Design review of a minibinder against a C-type lysozyme inhibitor domain

The target was a C-type lysozyme inhibitor domain-containing protein from Hyphomicrobiales.

Target sequence: MSATRIPAKLISIFLCFAWPVPMSGSFAAGSPHRVVTCPYLKSGLQFDVPAKFGEMPAIDFDYPAKASQFSLRDGNLLLVAMDESEPSRVRIVISAQLNKTKGTYDGQILVDMGGNQLQLYNGSVHCKVASGAATH

Starting binder: SLSKILDIIQQIINILLQLQEPVNEKADDDDDDSKKIQKFILRLIFILIQLYQYVDKAFIEAQQQ

Here is the predicted structure of the unmutated complex.
């Protein structure tokens, strides 16, 4: 006579799964955030815009890097990220201005893709800023 | 105005970023002068970024009043 254990656990699991989904939707509506996407080469840079001015976005780069300067205004985008192991080594610079016709931030990117030796790439960048609940 | 100053600083930064040389174009060239120029341009870029940040903070403080 073990049937009483199984039904009670299954009901509790079902109720738990039905609950969490609505709260994720409320987060997007209650605290809108922006996501910046900047393609370059075969890859790209994507990060969430911090809610408070002066906070630094988390940077996901091929090498551990930490943002040291970040500003996003109506017309201007600036990001600087430094290597975590070599704090004087620049990993990323993005400098872009809003192209009101395209709705993108157009400008220049500098990236250091090297390991022990510098391997600098510089080129045009066209960053897109989107509102929404980015999960990445 | 502060907004125009930010635009000008950023336009100069963008020009200097365009002057950086790709590493692959220098693979066969041991020109130390090119490396010195590249480092000098990077130093200018960071000075202008610091100036940009300083003006940016002043702009925010002015708008909060």
């Amino acid at each position: 006579m073990s049937a009483t254990r199984i039904p009670a656990k299954l009901i509790s699991i079902f109720l738990c799964f039905a609950w969490p989904v609505p709260m994720s939707g409320s987060f997007a509506a209650g605290s809108p955030h922006r996501v910046v996407t900047c393609p370059y080469l075969k890859s790209g840079l994507q990060f969430d815009v911090p809610a408070k001015f002066g906070e630094m976005p988390a940077i996901d780069f091929d090498y551990p890097a930490k943002a040291s300067q970040f500003s996003l205004r109506d017309g201007n985008l600036l990001l600087v990220a430094m290597d975590e192991s070599e704090p004087s080594r620049v990993r990323i610079v993005i400098s872009a201005q809003l192209n009101k016709t395209k709705g993108t931030y157009d400008g220049q990117i500098l990236v250091d893709m090297g390991g022990n030796q510098l391997q600098l790439y510089n080129g045009s960048v066209h960053c897109k800023v989107a509102s929404g609940a980015a999960t990445h | 105005s502060l907004s125009k100053i930010l635009d000008i600083i950023q336009q100069i930064i963008n020009i200097l970023l365009q002057l950086q040389e790709p590493v692959n174009e220098k693979a066969d060239d041991d020109d130390d002068d090119s490396k010195k120029i590249q480092k000098f341009i990077l130093r200018l870029i960071f000075i202008l970024i610091q100036l940009y940040q300083y003006v940016d903070k002043a702009f925010i403080e002015a708008q909060q009043q």

All structures and outcomes described here were computed, and they remain plausible but untested predictions.

Step 1. The Y52Q and F59N variant was predicted to lose much of the starting design's affinity. Both substitutions removed aromatic rings from the binder's second helix. Gln52 still lay against the target's Leu78, but Asn59 gave up the packing of Phe59 on the target's Arg73. Lost ring surface may have been the cost, and neither substitution was kept.

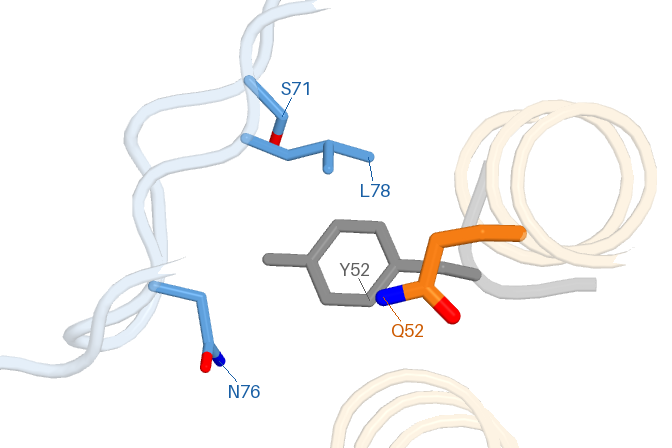
Y52Q near the target's Ser71, Asn76 and Leu78, with the old side chain gray, the new one orange and target residues blue. Only one of the repeated predictions is pictured each time, with dashes for its possible hydrogen bonds; a bond that most other predictions lack is treated as absent in the text.

Step 2. With N14D and I60V, the binder was predicted to bind far more tightly. On the first helix, Asn14 had hydrogen-bonded to the target's Ser95, whereas Asp14 bonded to both Ser95 and Gln97, neighbors on one strand that can each donate to a carboxylate. On the second helix, Val60 kept the packing on the target's Phe53 and added Gly54. The binder's Asp7 also gained a salt bridge to the target's Arg73. The credit could not be divided, and both substitutions entered the best design so far.

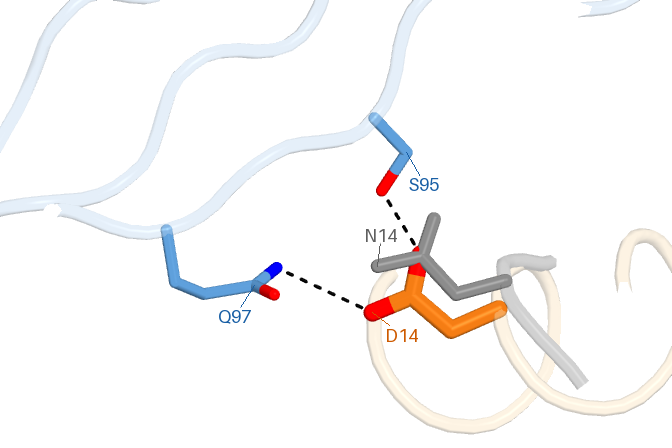
N14D with the target's Ser95 and Gln97, the old binder overlaid on the new pose.

Step 3. For D14T and Y52F, the predicted binding outlook was strongly negative. Thr14 reached the target's Ser95 but no longer Gln97. The binder's Tyr52 had by now formed a hydrogen bond to the target's Ser71, which Phe52, lacking the hydroxyl, could not make. Either missing bond could have mattered, and the pair was dropped.

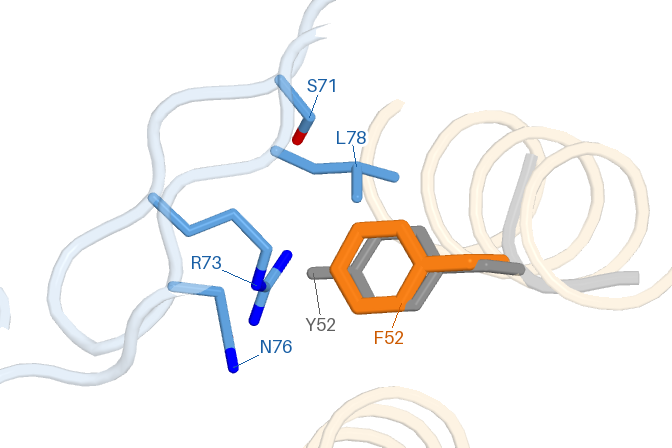
Y52F with the target's Ser71, Arg73, Asn76 and Leu78, the old binder overlaid on the new pose.

Step 4. The change was S3R with Q65K, and the modelled hold on the target became much looser. Arg3 formed a salt bridge to the target's Asp74, but the binder's Leu6 and Asp7 lost their contacts with Arg73, which Ser3 had only grazed. A second positive charge may have unsettled that site. The binder's last residue, 65, had no stable contact before or after. Neither substitution was kept.

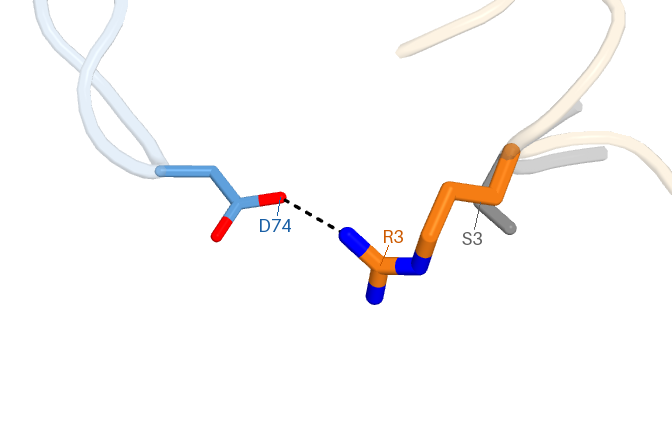
S3R with the target's Asp74, the old binder overlaid on the new pose.

Step 5. D7Y and D14H modified the binder, and its predicted affinity fell sharply. Tyr7 merely rested on the target's Asn76, where Asp7 had hydrogen-bonded to it and paired with Arg73. His14 bonded to the target's Ser95 and packed on Gly107 and Gln108, but missed Gln97. Added bulk seemed a poor trade for two carboxylates, and the pair was discarded.

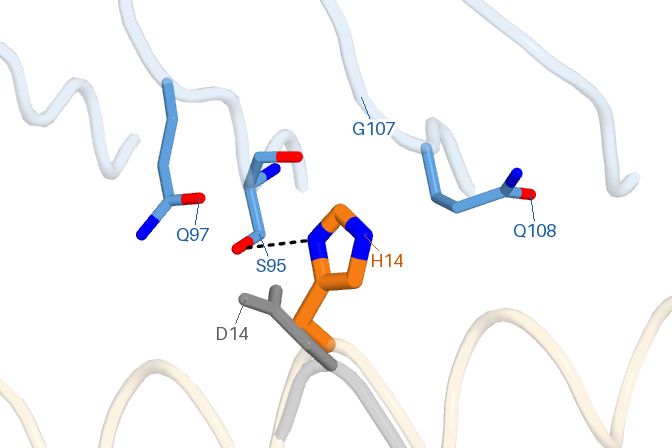
D14H with the target's Ser95, Gln97, Gly107 and Gln108.

Step 6. In this binder, D7E and Q53V greatly reduced predicted binding. Glu7 retained the charge but held neither Arg73 nor Asn76 on the target, suggesting that side-chain length mattered. The binder's Val53 still packed on the target's Gln69 but could not reproduce the hydrogen bonds from Gln53 to the target's Ser68. Neither was carried forward.

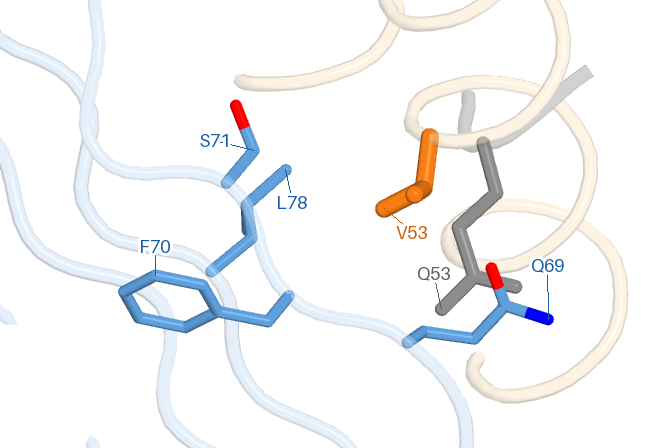
Q53V with the target's Gln69, Phe70, Ser71 and Leu78, the old binder overlaid on the new pose.

Step 7. The E21Y and N24R variant was predicted to lose affinity against the best design so far. Both original residues, late in the first helix, had only brushed the target. Tyr21 packed on the target's Asn122 and Gly123 and bonded to the backbone of Gly123 and Ser124, while Arg24 made little contact. The binder's Asp14 lost its bond to the target's Gln97, which perhaps outweighed these gains. The pair was dropped.

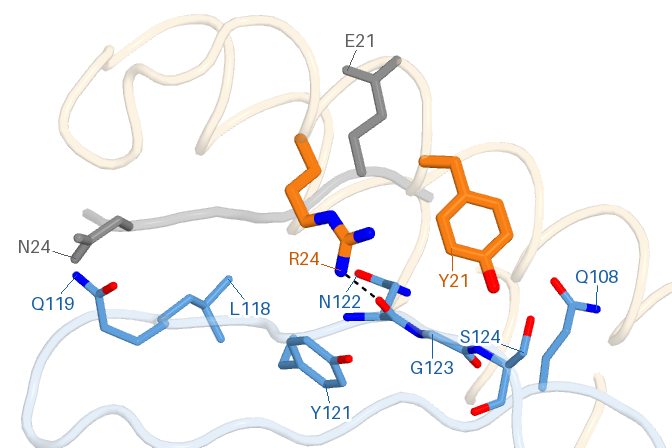
E21Y and N24R near the target's Leu118, Tyr121, Asn122, Gly123 and Ser124.

Step 8. With I45V and F46N, the binder was predicted to bind far more loosely. On the second helix, Phe46 had covered the target's Met82, Ser88 and Val90, a largely nonpolar patch that the small, polar Asn46 scarcely reached. Val45 lost the faint contact of Ile45 with the target's Leu110. The missing ring seemed the likelier cause, though it was not tested alone. Neither was kept.

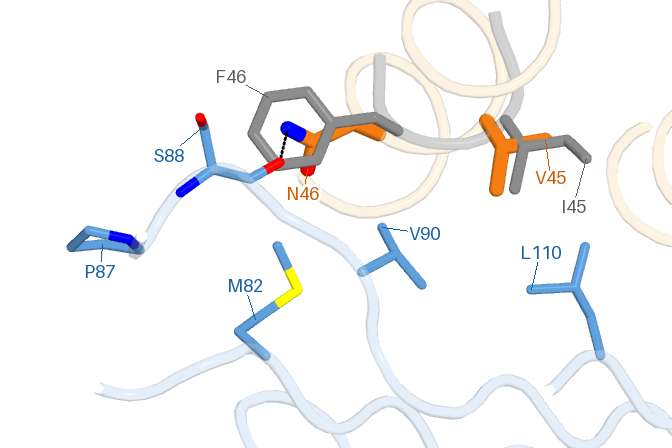
F46N and I45V near the target's Met82, Pro87, Ser88, Val90 and Leu110.

Step 9. For I49M and Q65Y, the computed binding outlook was strongly negative. Met49 preserved the packing of Ile49 on the target's Val80 and added Gln69, while Tyr65 stayed clear of the target. These contacts did not explain the loss, although a flexible methionine may have fitted less well than a branched isoleucine. The pair was discarded.

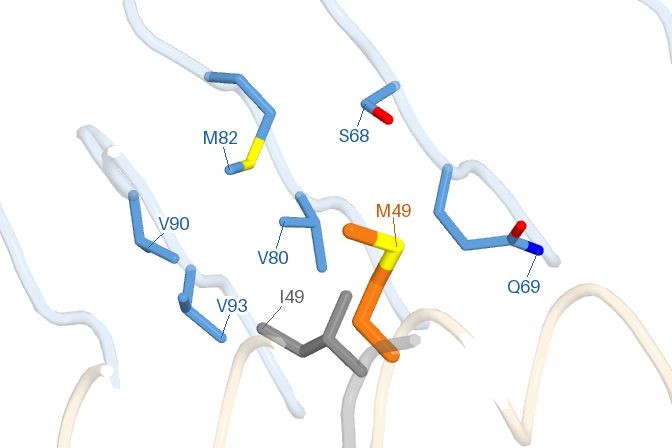
I49M with the target's Ser68, Gln69, Val80, Met82, Val90 and Val93.

Step 10. The change was Q20V with Q65F, and the predicted hold became much looser. Like Gln20, Val20 packed on the target's Leu110 and Leu120 and bonded through its backbone to Asn122. Phe65 made no lasting contact. Nothing local accounted for the result, although the binder's Asp14 again lost the target's Gln97. Neither substitution was retained.

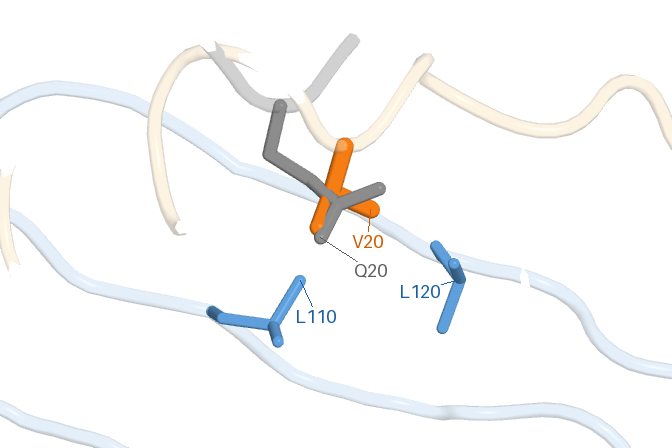
Q20V with the target's Leu110 and Leu120.

Step 11. I49D and Q63W modified the binder, and its predicted affinity fell steeply. Asp49 gained a hydrogen bond to the target's Ser68 but placed a charge against Val80 and Met82, where shedding water was probably costly. Near the end of the second helix, Trp63 lost the packing of Gln63 on the target's Phe53. Both were dropped.

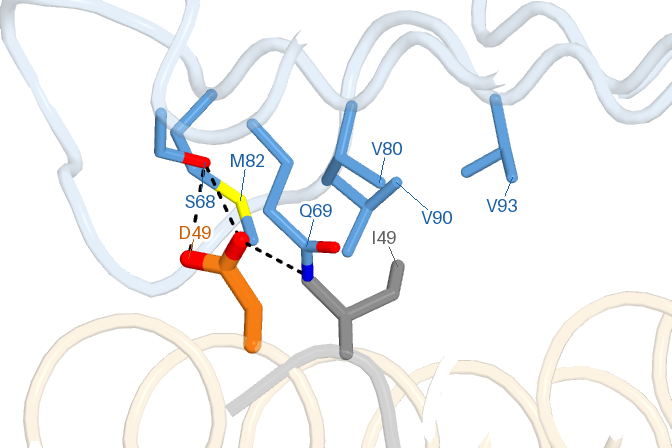
I49D with the target's Ser68, Gln69, Val80, Met82, Val90 and Val93.

Step 12. In this binder, D7E and F46L greatly reduced modelled binding. Glu7 again failed to engage the target's Arg73 and Asn76. Leu46, although hydrophobic, only skimmed the target's Met82, Ser88 and Val90, suggesting that this patch needed the reach of a ring. Neither was kept.

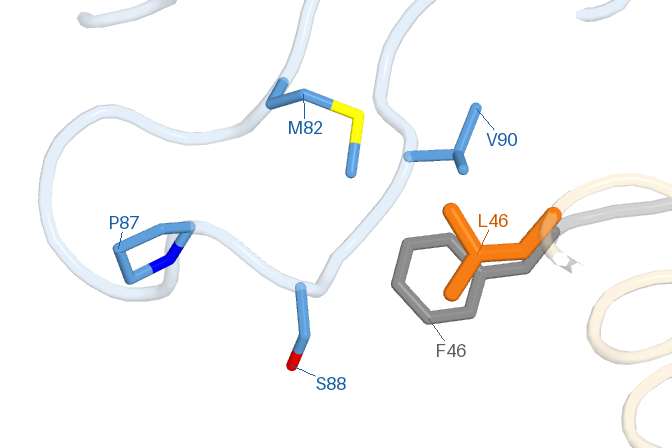
F46L with the target's Met82, Pro87, Ser88 and Val90.

Step 13. The F46L and Y52W variant was predicted to lose a great deal of affinity. It could not be placed reliably on the target, so its contacts were unknown. It gave up both the binder's Phe46 ring and Tyr52, which had packed on the target's Gln69 and Leu78 and bonded to Ser71. Tryptophan may have been too bulky there, and the pair was discarded.

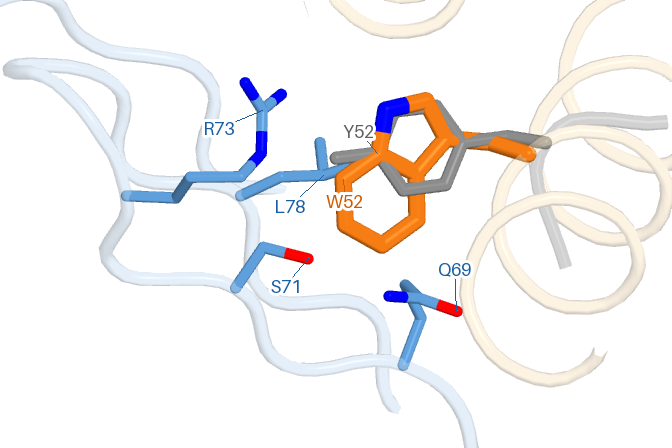
Y52W near the target's Gln69, Ser71, Arg73 and Leu78, the variant overlaid on the earlier design's pose.

Step 14. With Q20Y and Q65M, the binder was predicted to bind far more loosely. Tyr20 reproduced the contacts of Gln20 with the target's Leu110, Leu120 and Asn122, and Met65 stayed off the interface. As in step 10, the local contacts offered no explanation, while the bond from the binder's Asp14 to the target's Gln97 disappeared. Neither was carried forward.

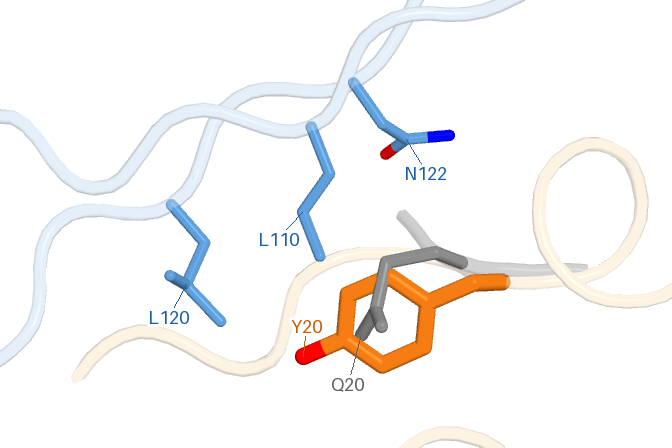
Q20Y with the target's Leu110, Leu120 and Asn122.

Step 15. For V23K and E25K, the predicted binding outlook was roughly neutral. Val23 had packed on the target's Leu118 and Leu120, Glu25 on Gln117 and Leu118, and both had made backbone hydrogen bonds there. The lysines kept none of this, while the binder's Ser3 gained bonds to the target's Arg73 and Asp74. The lost contacts were apparently dispensable or offset, and the best design so far stood.

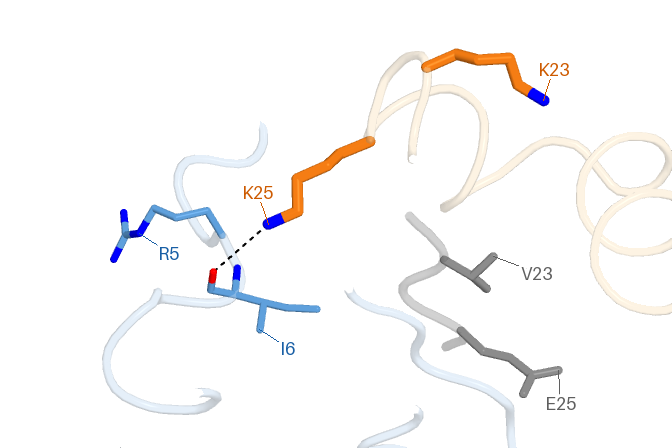
V23K and E25K with the target's Arg5 and Ile6, the old binder overlaid on the new pose.

Step 16. The change was P22K with F46Y, and the predicted hold became tighter. Tyr46 covered the target's Met82, Ser88 and Val90 as Phe46 had. Pro22 had hardly touched the target, and Lys22 had no stable contact, but the binder's Leu17, Gln20 and Glu21 made new contacts with the target's Asn122. Removing proline may have let the first helix settle differently, though the two effects could not be separated. Both substitutions joined the best design so far.

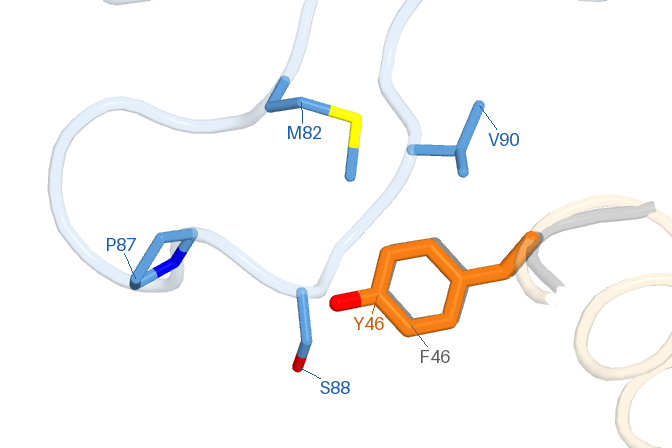
F46Y with the target's Met82, Pro87, Ser88 and Val90.

Step 17. E21D and Q53K modified the binder, and its predicted affinity held about steady. Asp21 packed on the target's Asn122 as Glu21 had. Lys53 lost the bond to the backbone of the target's Ser68 but kept the one to its side chain, along with the packing on Gln69. A long hydrogen-bond donor seemed sufficient there, but the pair was not adopted.

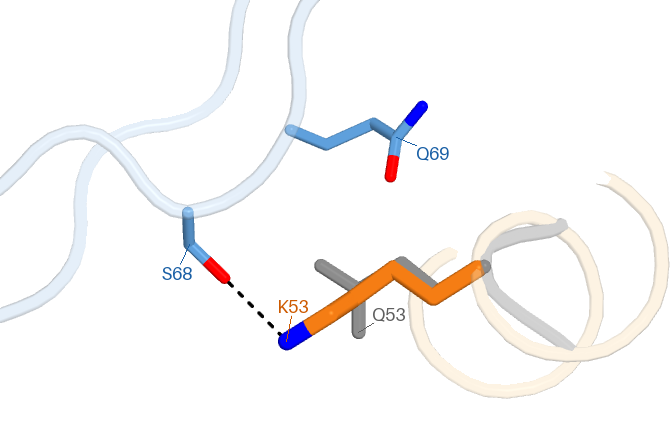
Q53K with the target's Ser68 and Gln69.

The best design overall came from step 16 and carried N14D, P22K, F46Y and I60V. It was predicted to bind far better than the start, with a confidently modelled interface.

Final binder: SLSKILDIIQQIIDILLQLQEKVNEKADDDDDDSKKIQKFILRLIYILIQLYQYVDKAFVEAQQQ

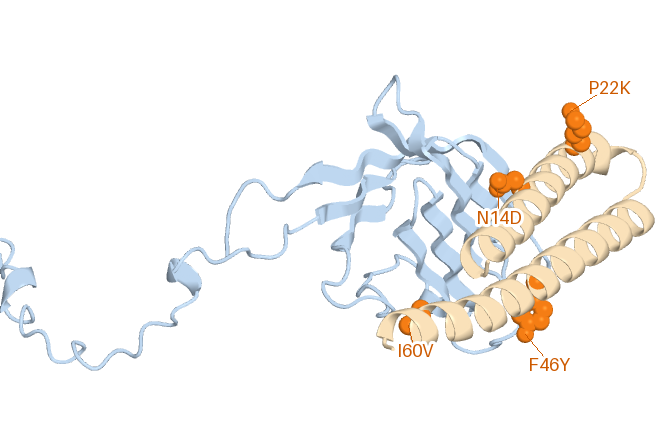
The final complex, with the target pale blue, the binder pale orange and the side chains that differ from the start as orange spheres.

On the binder's first helix, the predictions favored short carboxylates: Asp7 for the target's Arg73 and Asn76, and Asp14 for its Ser95 and Gln97. The binder's Gln10 added hydrogen bonds and Leu17 covered the target's Val93 and Leu110, although neither was varied. On the second helix, they favored Tyr or Phe at 46 over the target's Met82 and Val90, Ile49 on its Val80, Tyr52 between its Ser71 and Leu78, and Gln or Lys at 53 for its Ser68. The binder's Phe59, Val60 and Gln63 gathered around the target's Phe53.

The predictions disfavored replacing either aspartate or Tyr52, losing the ring at 46 or 59, and placing a charge or methionine at 49. They also went against arginine at 3, valine at 53 and valine or tyrosine at 20, and no substitution at 65 gained a stable contact. Because substitutions always came in pairs, each single-position preference remained an inference.